Side-chain changes in a minibinder against a Prosthecobacter zinc-binding domain-containing protein

Target, a zinc-binding domain-containing protein from Prosthecobacter: MAACTQFTCSHCGFKVDAWSDGNPYLTDRDGKRHFFYHPGDYWEPRAFYQQQTGCDEVREDEYLAFWKERGGNEGDWLCLQCGRQTRRDPKRDRMRCTGCSKPKLRNTNRLEGRTCPKCRKGIFRGEMTAIS

Starting binder: GSSKNPESVVDLREPDPERRSDALDRLVDIADEFKDDPPEAALMFRIAKKALAPGDWREFVRRLRQREAFRDFDGDAVR

The two are predicted to dock like this:
């Protein structure tokens, strides 16, 4: 189960949605990330594994090793300099804003009480708005 | 994240009465999926109680108690 928290700037109303579970992925042979979300997040990555390796069966130990080699999770990030949102895997990606190139990315789940980068006058307050 | 399947998302602040009723039914279905996972169910109940308007929470509890697994559920005990 995942929850969405919506952060709203107290001054200008800028809104950021933060989902608790991130964006899990497996990487294909060309380096492209393929993302897997509920409800297909059990079967779809197993089918992807079979397509990538040619295996007729999913052996759990080999499947878990495939995740270690090719898998990751892109969090959702807010640039505290310019307010652009981006997705990055902090274990694998360069953590710089796609717009202004500053290393000012903040995980969207950690915005409570932070200064809004759009107006620089308000602060974020979170409210849970959805479950998945 | 933001790429979630829209059909799997339950909006806890739905203003339309018909869609709100459907959202409560889907929330009951989610709770029933976790009937054998008490820690996960408890987390969902705390989130729902905090996010739903008090009237919607009471209606959710009323519907949830129609399910066998939750017949004795005490919505007032949720913190």
């Amino acid at each position: 189960m995942a929850a969405c928290t919506q952060f709203t700037c107290s001054h200008c109303g800028f809104k950021v949605d933060a989902w608790s579970d991130g964006n899990p992925y497996l990487t294909d042979r060309d380096g492209k990330r393929h993302f897997f979300y509920h409800p297909g997040d059990y079967w779809e990555p197993r089918a992807f594994y079979q397509q990538q390796t040619g295996c007729d069966e999913v052996r759990e130990d080999e499947y878990l090793a495939f995740w270690k080699e090719r898998g990751g999770n892109e969090g959702d990030w807010l640039c505290l300099q310019c307010g652009r949102q981006t997705r990055r895997d902090p274990k694998r990606d360069r953590m710089r804003c796609t717009g202004c190139s500053k290393p000012k990315l903040r995980n969207t789940n950690r915005l409570e009480g932070r200064t809004c980068p759009k107006c620089r006058k308000g602060i974020f307050r979170g409210e849970m708005t959805a479950i998945s | 994240g933001s790429s979630k399947n829209p059909e799997s998302v339950v909006d806890l602040r739905e203003p339309d009465p018909e869609r709100r009723s459907d959202a409560l039914d889907r929330l009951v279905d989610i709770a029933d999926e976790f009937k054998d996972d008490p820690p996960e169910a408890a987390l969902m109940f705390r989130i729902a109680k905090k996010a739903l308007a008090p009237g919607d929470w009471r209606e959710f509890v009323r519907r949830l108690r129609q399910r066998e697994a939750f017949r004795d559920f005490d919505g007032d005990a949720v913190r």

All structures and outcomes described here were computed, and none was measured.

The first trial, R13S, gave a poorer predicted binder than the starting design. In a binder loop, R13 had formed a salt bridge with target E127, hydrogen-bonded to Q6 and rested against T129. The short, neutral serine only grazed T129, suggesting that reach and positive charge mattered here.

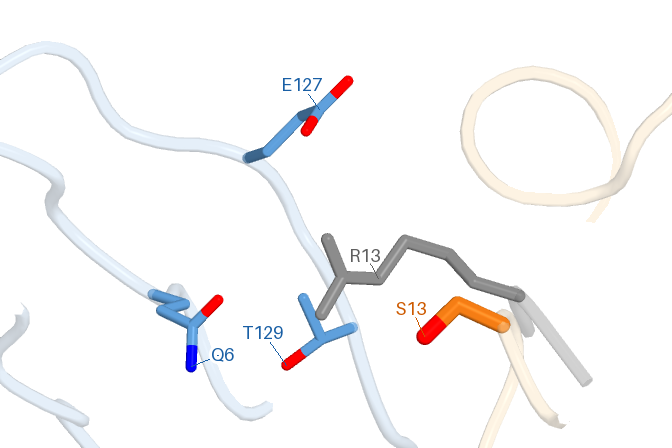
R13S near target Q6, E127 and T129, with the old side chain in gray, the new one in orange and target residues in blue. Each close-up shows one of several predicted models, with close polar atoms joined by dashes; the description keeps to bonds found in a majority of the models.

I47L, in the binder's second helix, was computed to be unfavorable. Isoleucine had nestled against target M1, A3, M128 and I131, whereas leucine kept only the methionines. The two side chains are equal in size, so the position of the branch probably determined the fit.

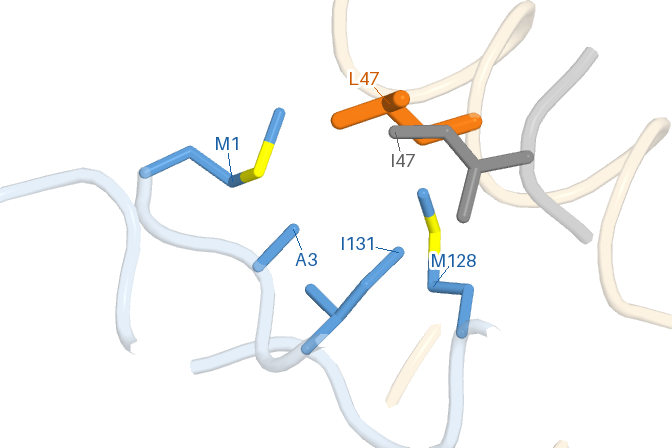
I47L with target M1, A3, M128 and I131.

D11E left the design about level by the score. Either acidic side chain merely brushed target T129 and A130 from this loop position, although binder R13 lost its packing on T129. The starting design remained the parent sequence.

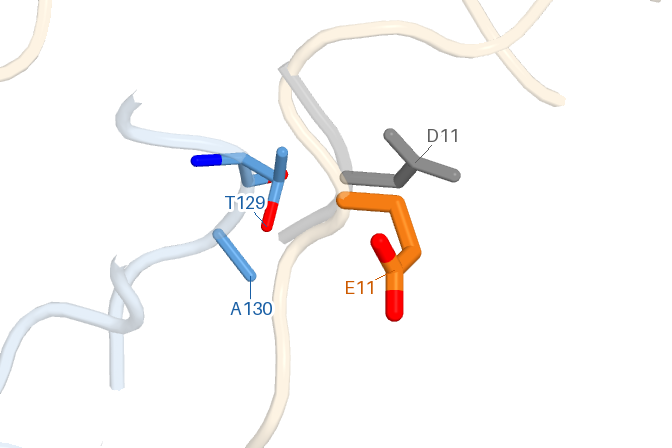
D11E beside target T129 and A130.

D22H+I30R, both in the first helix, produced a better predicted binder and became the parent sequence. I30 had scarcely met target I131, while the longer arginine donated a hydrogen bond to the backbone of target S132. Binder V10 also replaced L12 in packing against I131. Position 22 had no lasting target contact with either residue, making arginine a plausible source of the gain, but neither change was tested alone.

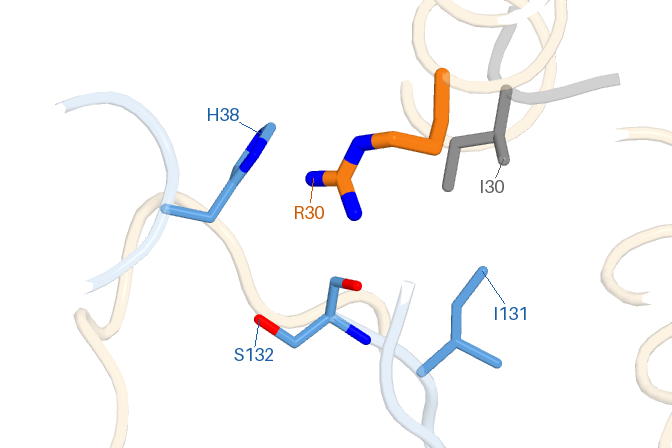
I30R among target H38, I131 and S132.

The pair K4R+M44F was inferior by the score. In the N-terminal loop, arginine kept lysine's contacts with target W19, D21 and G22 and added Y37. In the second helix, phenylalanine lay against target M1 and I131 as methionine had. Binder L12 regained I131, but L27 lost it, and N5 lost a hydrogen bond to the target H38 backbone. The bulkier residues may have disturbed their neighbors.

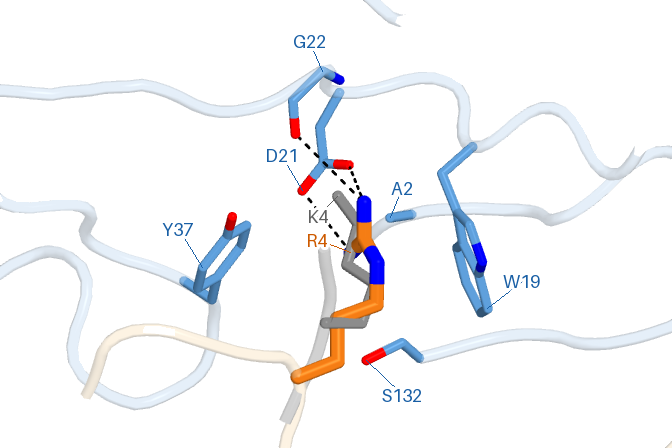
K4R with target residues including W19, D21, G22 and Y37.

S3G was computed to be strongly favorable and was carried forward. In the parent sequence, this serine had made only glancing contact with target W19, N23, Y37 and R87. The glycine backbone hydrogen-bonded to target N23, and the backbones of binder G1 and S2 gained bonds to target D21, N23 and D76. Having no side chain, glycine probably let the binder's tip bend and settle closer to these polar groups.

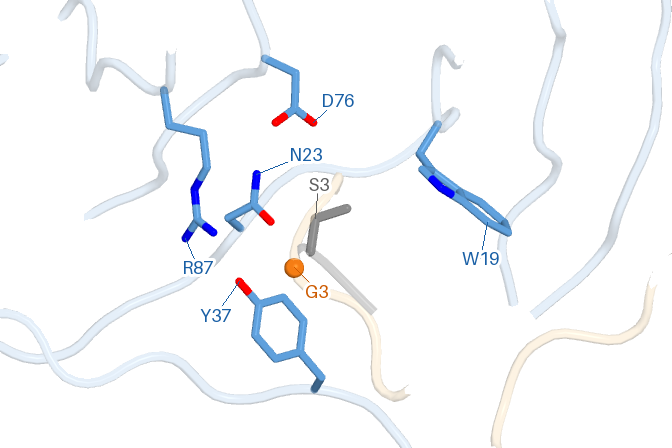
S3G near target W19, N23, Y37, D76 and R87.

With G1M+P39E, the design was a much poorer predicted binder. Binder G1 had hydrogen-bonded through its backbone to target D21 and G22. Methionine held no stable contact, and the backbone bonds from binder S2 and G3 vanished too. Position 39, in the second helix, stayed off the interface, so a side chain dislodging the tip was the likelier explanation.

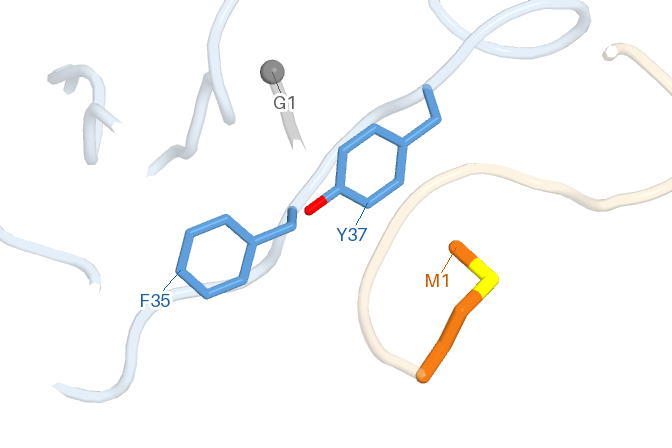
G1M near target F35 and Y37, with the old binder laid onto the new pose.

G1H+V10T+L12R+I47V was far inferior by the score. The variant could not be placed reliably on the target, so its contacts were unknown. In the parent sequence, G1 had secured the tip, V10 and L12 had paired their backbones with the target strand at I131 and T129, and I47 had packed on target M1, A3 and M128. Losing hydrophobic surface while enlarging the tip could have been costly, but the effects were not separable.

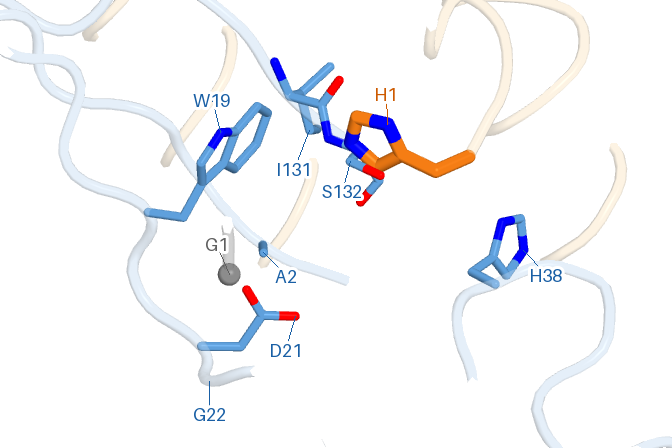
G1H near target W19, D21 and G22, with the variant laid onto the earlier design's pose.

The changes S2N+L12P were computed to be strongly unfavorable. Binder S2 had bonded to target N23 and D76, and asparagine kept only N23. Proline still lay against target T129 and A130 but, lacking an amide hydrogen, lost leucine's backbone bond to T129. Binder residues 3 to 5 gained contacts with target H38, while G3 released N23 and E40 released target M1. Either broken anchor might have caused the decline.

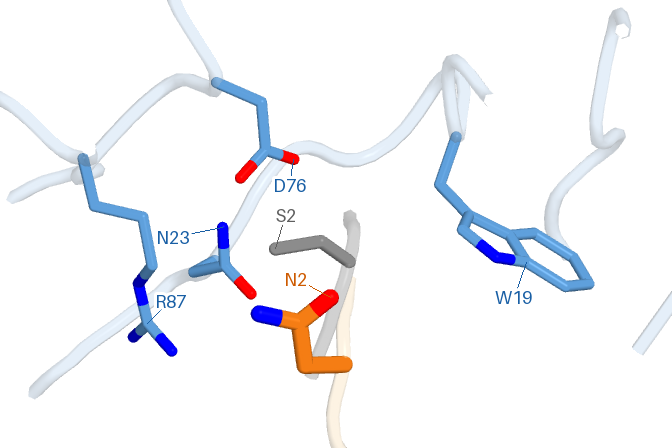
S2N with target W19, N23, D76 and R87.

E40L was computed to be roughly neutral and was not kept. Glutamate in the second helix had both packed on target M1 and hydrogen-bonded to its backbone. Leucine retained only the packing, suggesting that the bond was dispensable or that nonpolar contact made up for it.

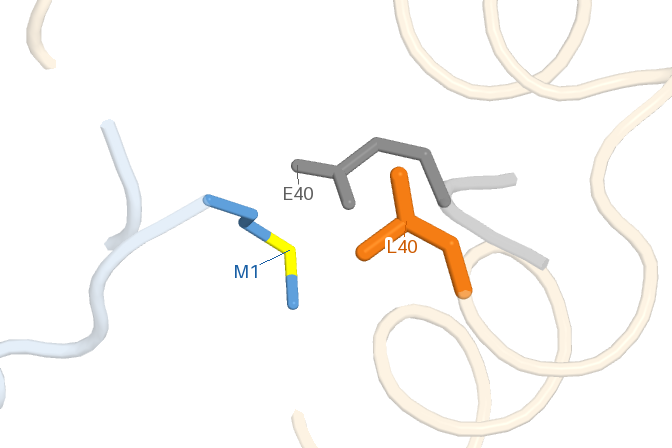
E40L beside target M1.

The combination P15K+A48L+D56S+Q66R proved superior by the score and became the parent sequence. Position 15, in a loop, and positions 56 and 66, in the third helix, had no persistent target contact before or after. In the second helix, leucine just reached target I131, which alanine had not. Binder R30 gained packing on target H38 and recovered its bond to the S132 backbone, while V10 lost its packing on I131. These modest shifts did not reveal which change helped.

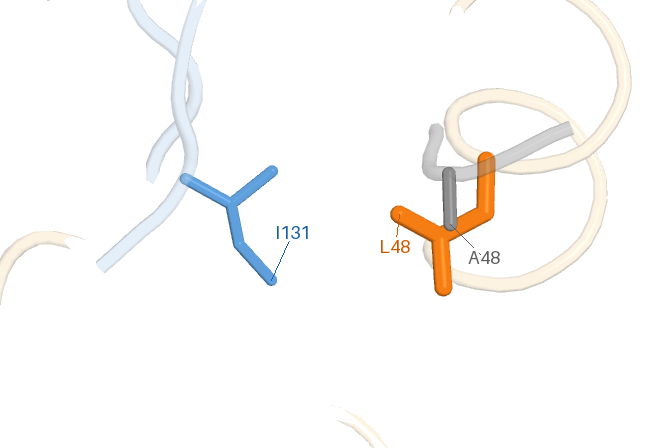
A48L beside target I131.

G1E+S2Q+V10W+E33L yielded a far poorer predicted binder. The tip left target D21, G22, N23 and D76. Its new glutamate instead formed a salt bridge with target R87, and its glutamine contacted F35, Y37 and R87. Tryptophan kept the backbone pairing with target I131 and added packing, while L33 in the first helix lost glutamate's faint contact with target H38. Binder F34 also parted from target M1. The new contacts apparently did not compensate for those surrendered.

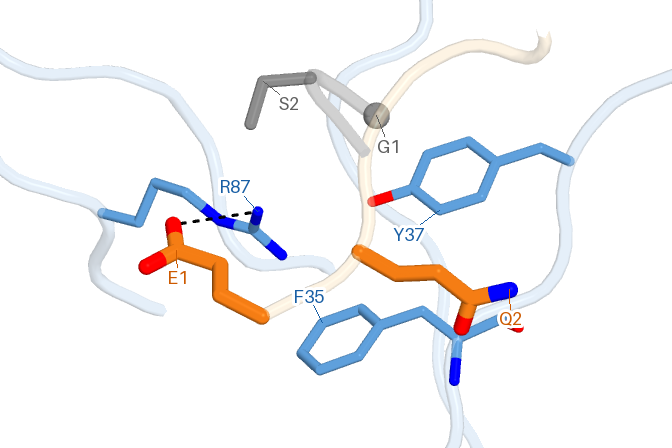
S2Q and G1E near target F35, Y37 and R87, with the old binder laid onto the new pose.

N5L+R13Q was markedly inferior by the score, and no trustworthy binding arrangement emerged. Both loop residues had made polar contacts, N5 with the target H38 backbone and R13 with target E127. A leucine side chain cannot hydrogen-bond, and glutamine cannot form a salt bridge. The result agreed with the earlier cost of replacing R13, though the share due to each change was unknown.

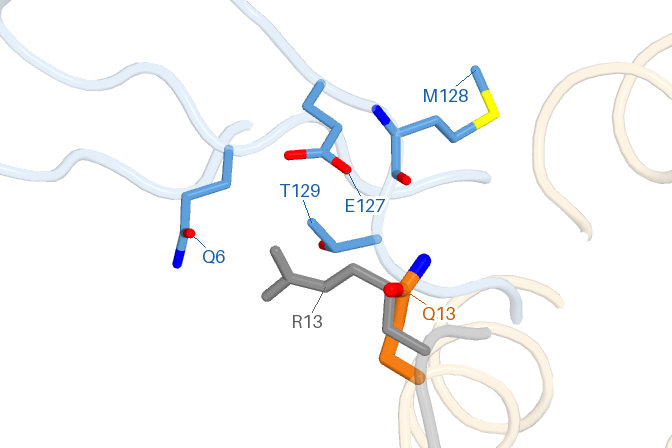
R13Q near target Q6, E127, M128 and T129, with the variant laid onto the earlier design's pose.

E33L+L48I was computed to be highly unfavorable. Position 33 skimmed target H38 with either residue, and I48 packed more fully on target I131 than leucine had. However, binder N5, S8 and R30 all lost their contacts with H38. That loss may have outweighed the added packing, but the contacts did not show which change caused it.

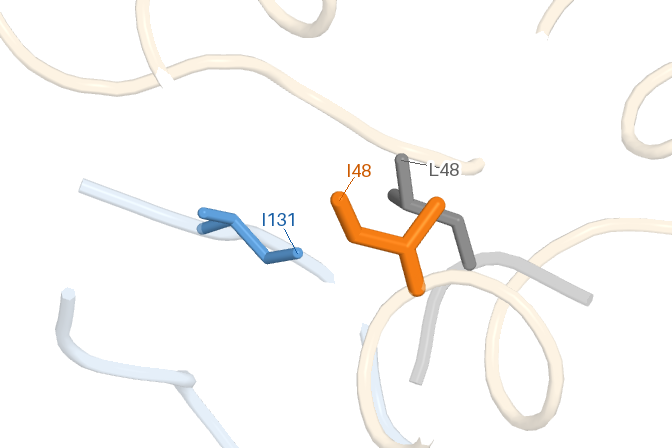
L48I beside target I131.

The trial of G1Y+D11N gave a much poorer predicted binder. Tyrosine lost glycine's bonds to target D21 and G22, and binder S2 let go of N23 and D76, although binder N5 gained contacts with target Y37, H38 and P39. Asparagine at position 11 touched target T129 and A130 as lightly as aspartate had. As with G1M, a large first residue probably unseated the tip.

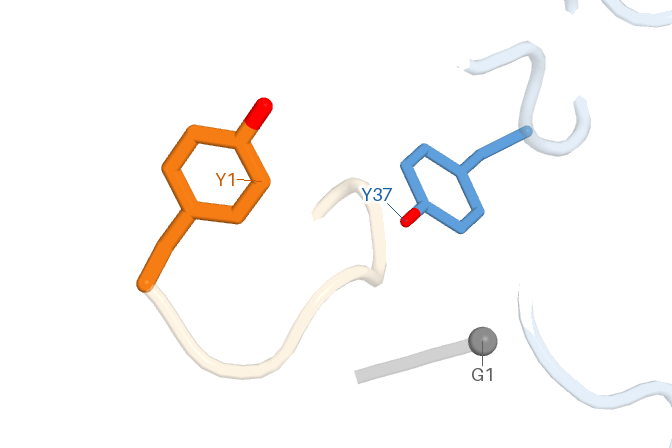
G1Y near target Y37, with the old binder laid onto the new pose.

V9R was inferior by the score. Arginine preserved valine's packing on target W19, reached A130 and added a salt bridge with D17. In the same loop, however, binder N5 and S8 lost target H38, and S8 lost its backbone bond to S132. The new charge pair seemed to come at the expense of the loop's fit.

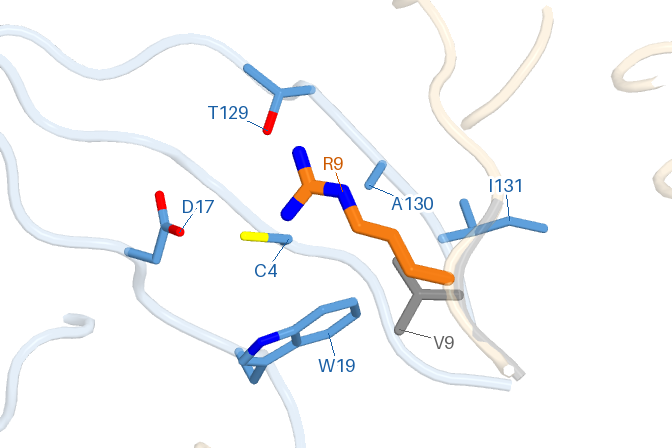
V9R with target residues including D17, W19 and A130.

The best design combined D22H+I30R, S3G and P15K+A48L+D56S+Q66R. It was a far better predicted binder than the starting design, with a confidently modelled interface.

Final binder: GSGKNPESVVDLREKDPERRSHALDRLVDRADEFKDDPPEAALMFRILKKALAPGSWREFVRRLRRREAFRDFDGDAVR

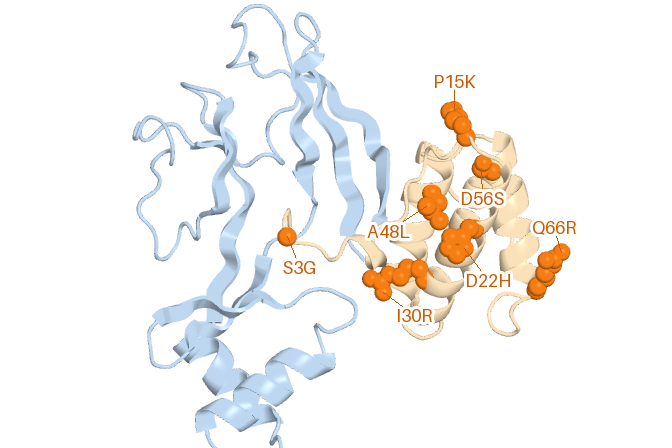
The final complex, with the target in pale blue, the binder in pale orange and side chains that differ from the start as orange spheres.

For this target, the predictions favored a small, flexible binder tip, G1, S2 and G3, whose backbone could bond to target D21, G22, N23 and D76. They favored keeping the loop that followed, with K4 paired with target D21, compact V9 against W19, and N5 and S8 holding H38 along with the long side chain of R30. The backbones of binder V10 and L12 paired with the target strand at I131 and T129, and positively charged R13 met target E127. Hydrophobic binder residues L27, F34, L43, M44 and I47 covered the patch formed by target M1, A3, M128 and I131, with isoleucine preferred to leucine at 47. Position 11 tolerated either acidic residue, and position 40 tolerated leucine.

The predictions argued against removing the charge at 13 or placing arginine at 9. Larger residues at the tip and proline at 12 also appeared best avoided, though they were tried only alongside other changes. Added contacts were repeatedly computed to be a poor exchange when the tip's backbone bonds or the hold on target H38 were lost.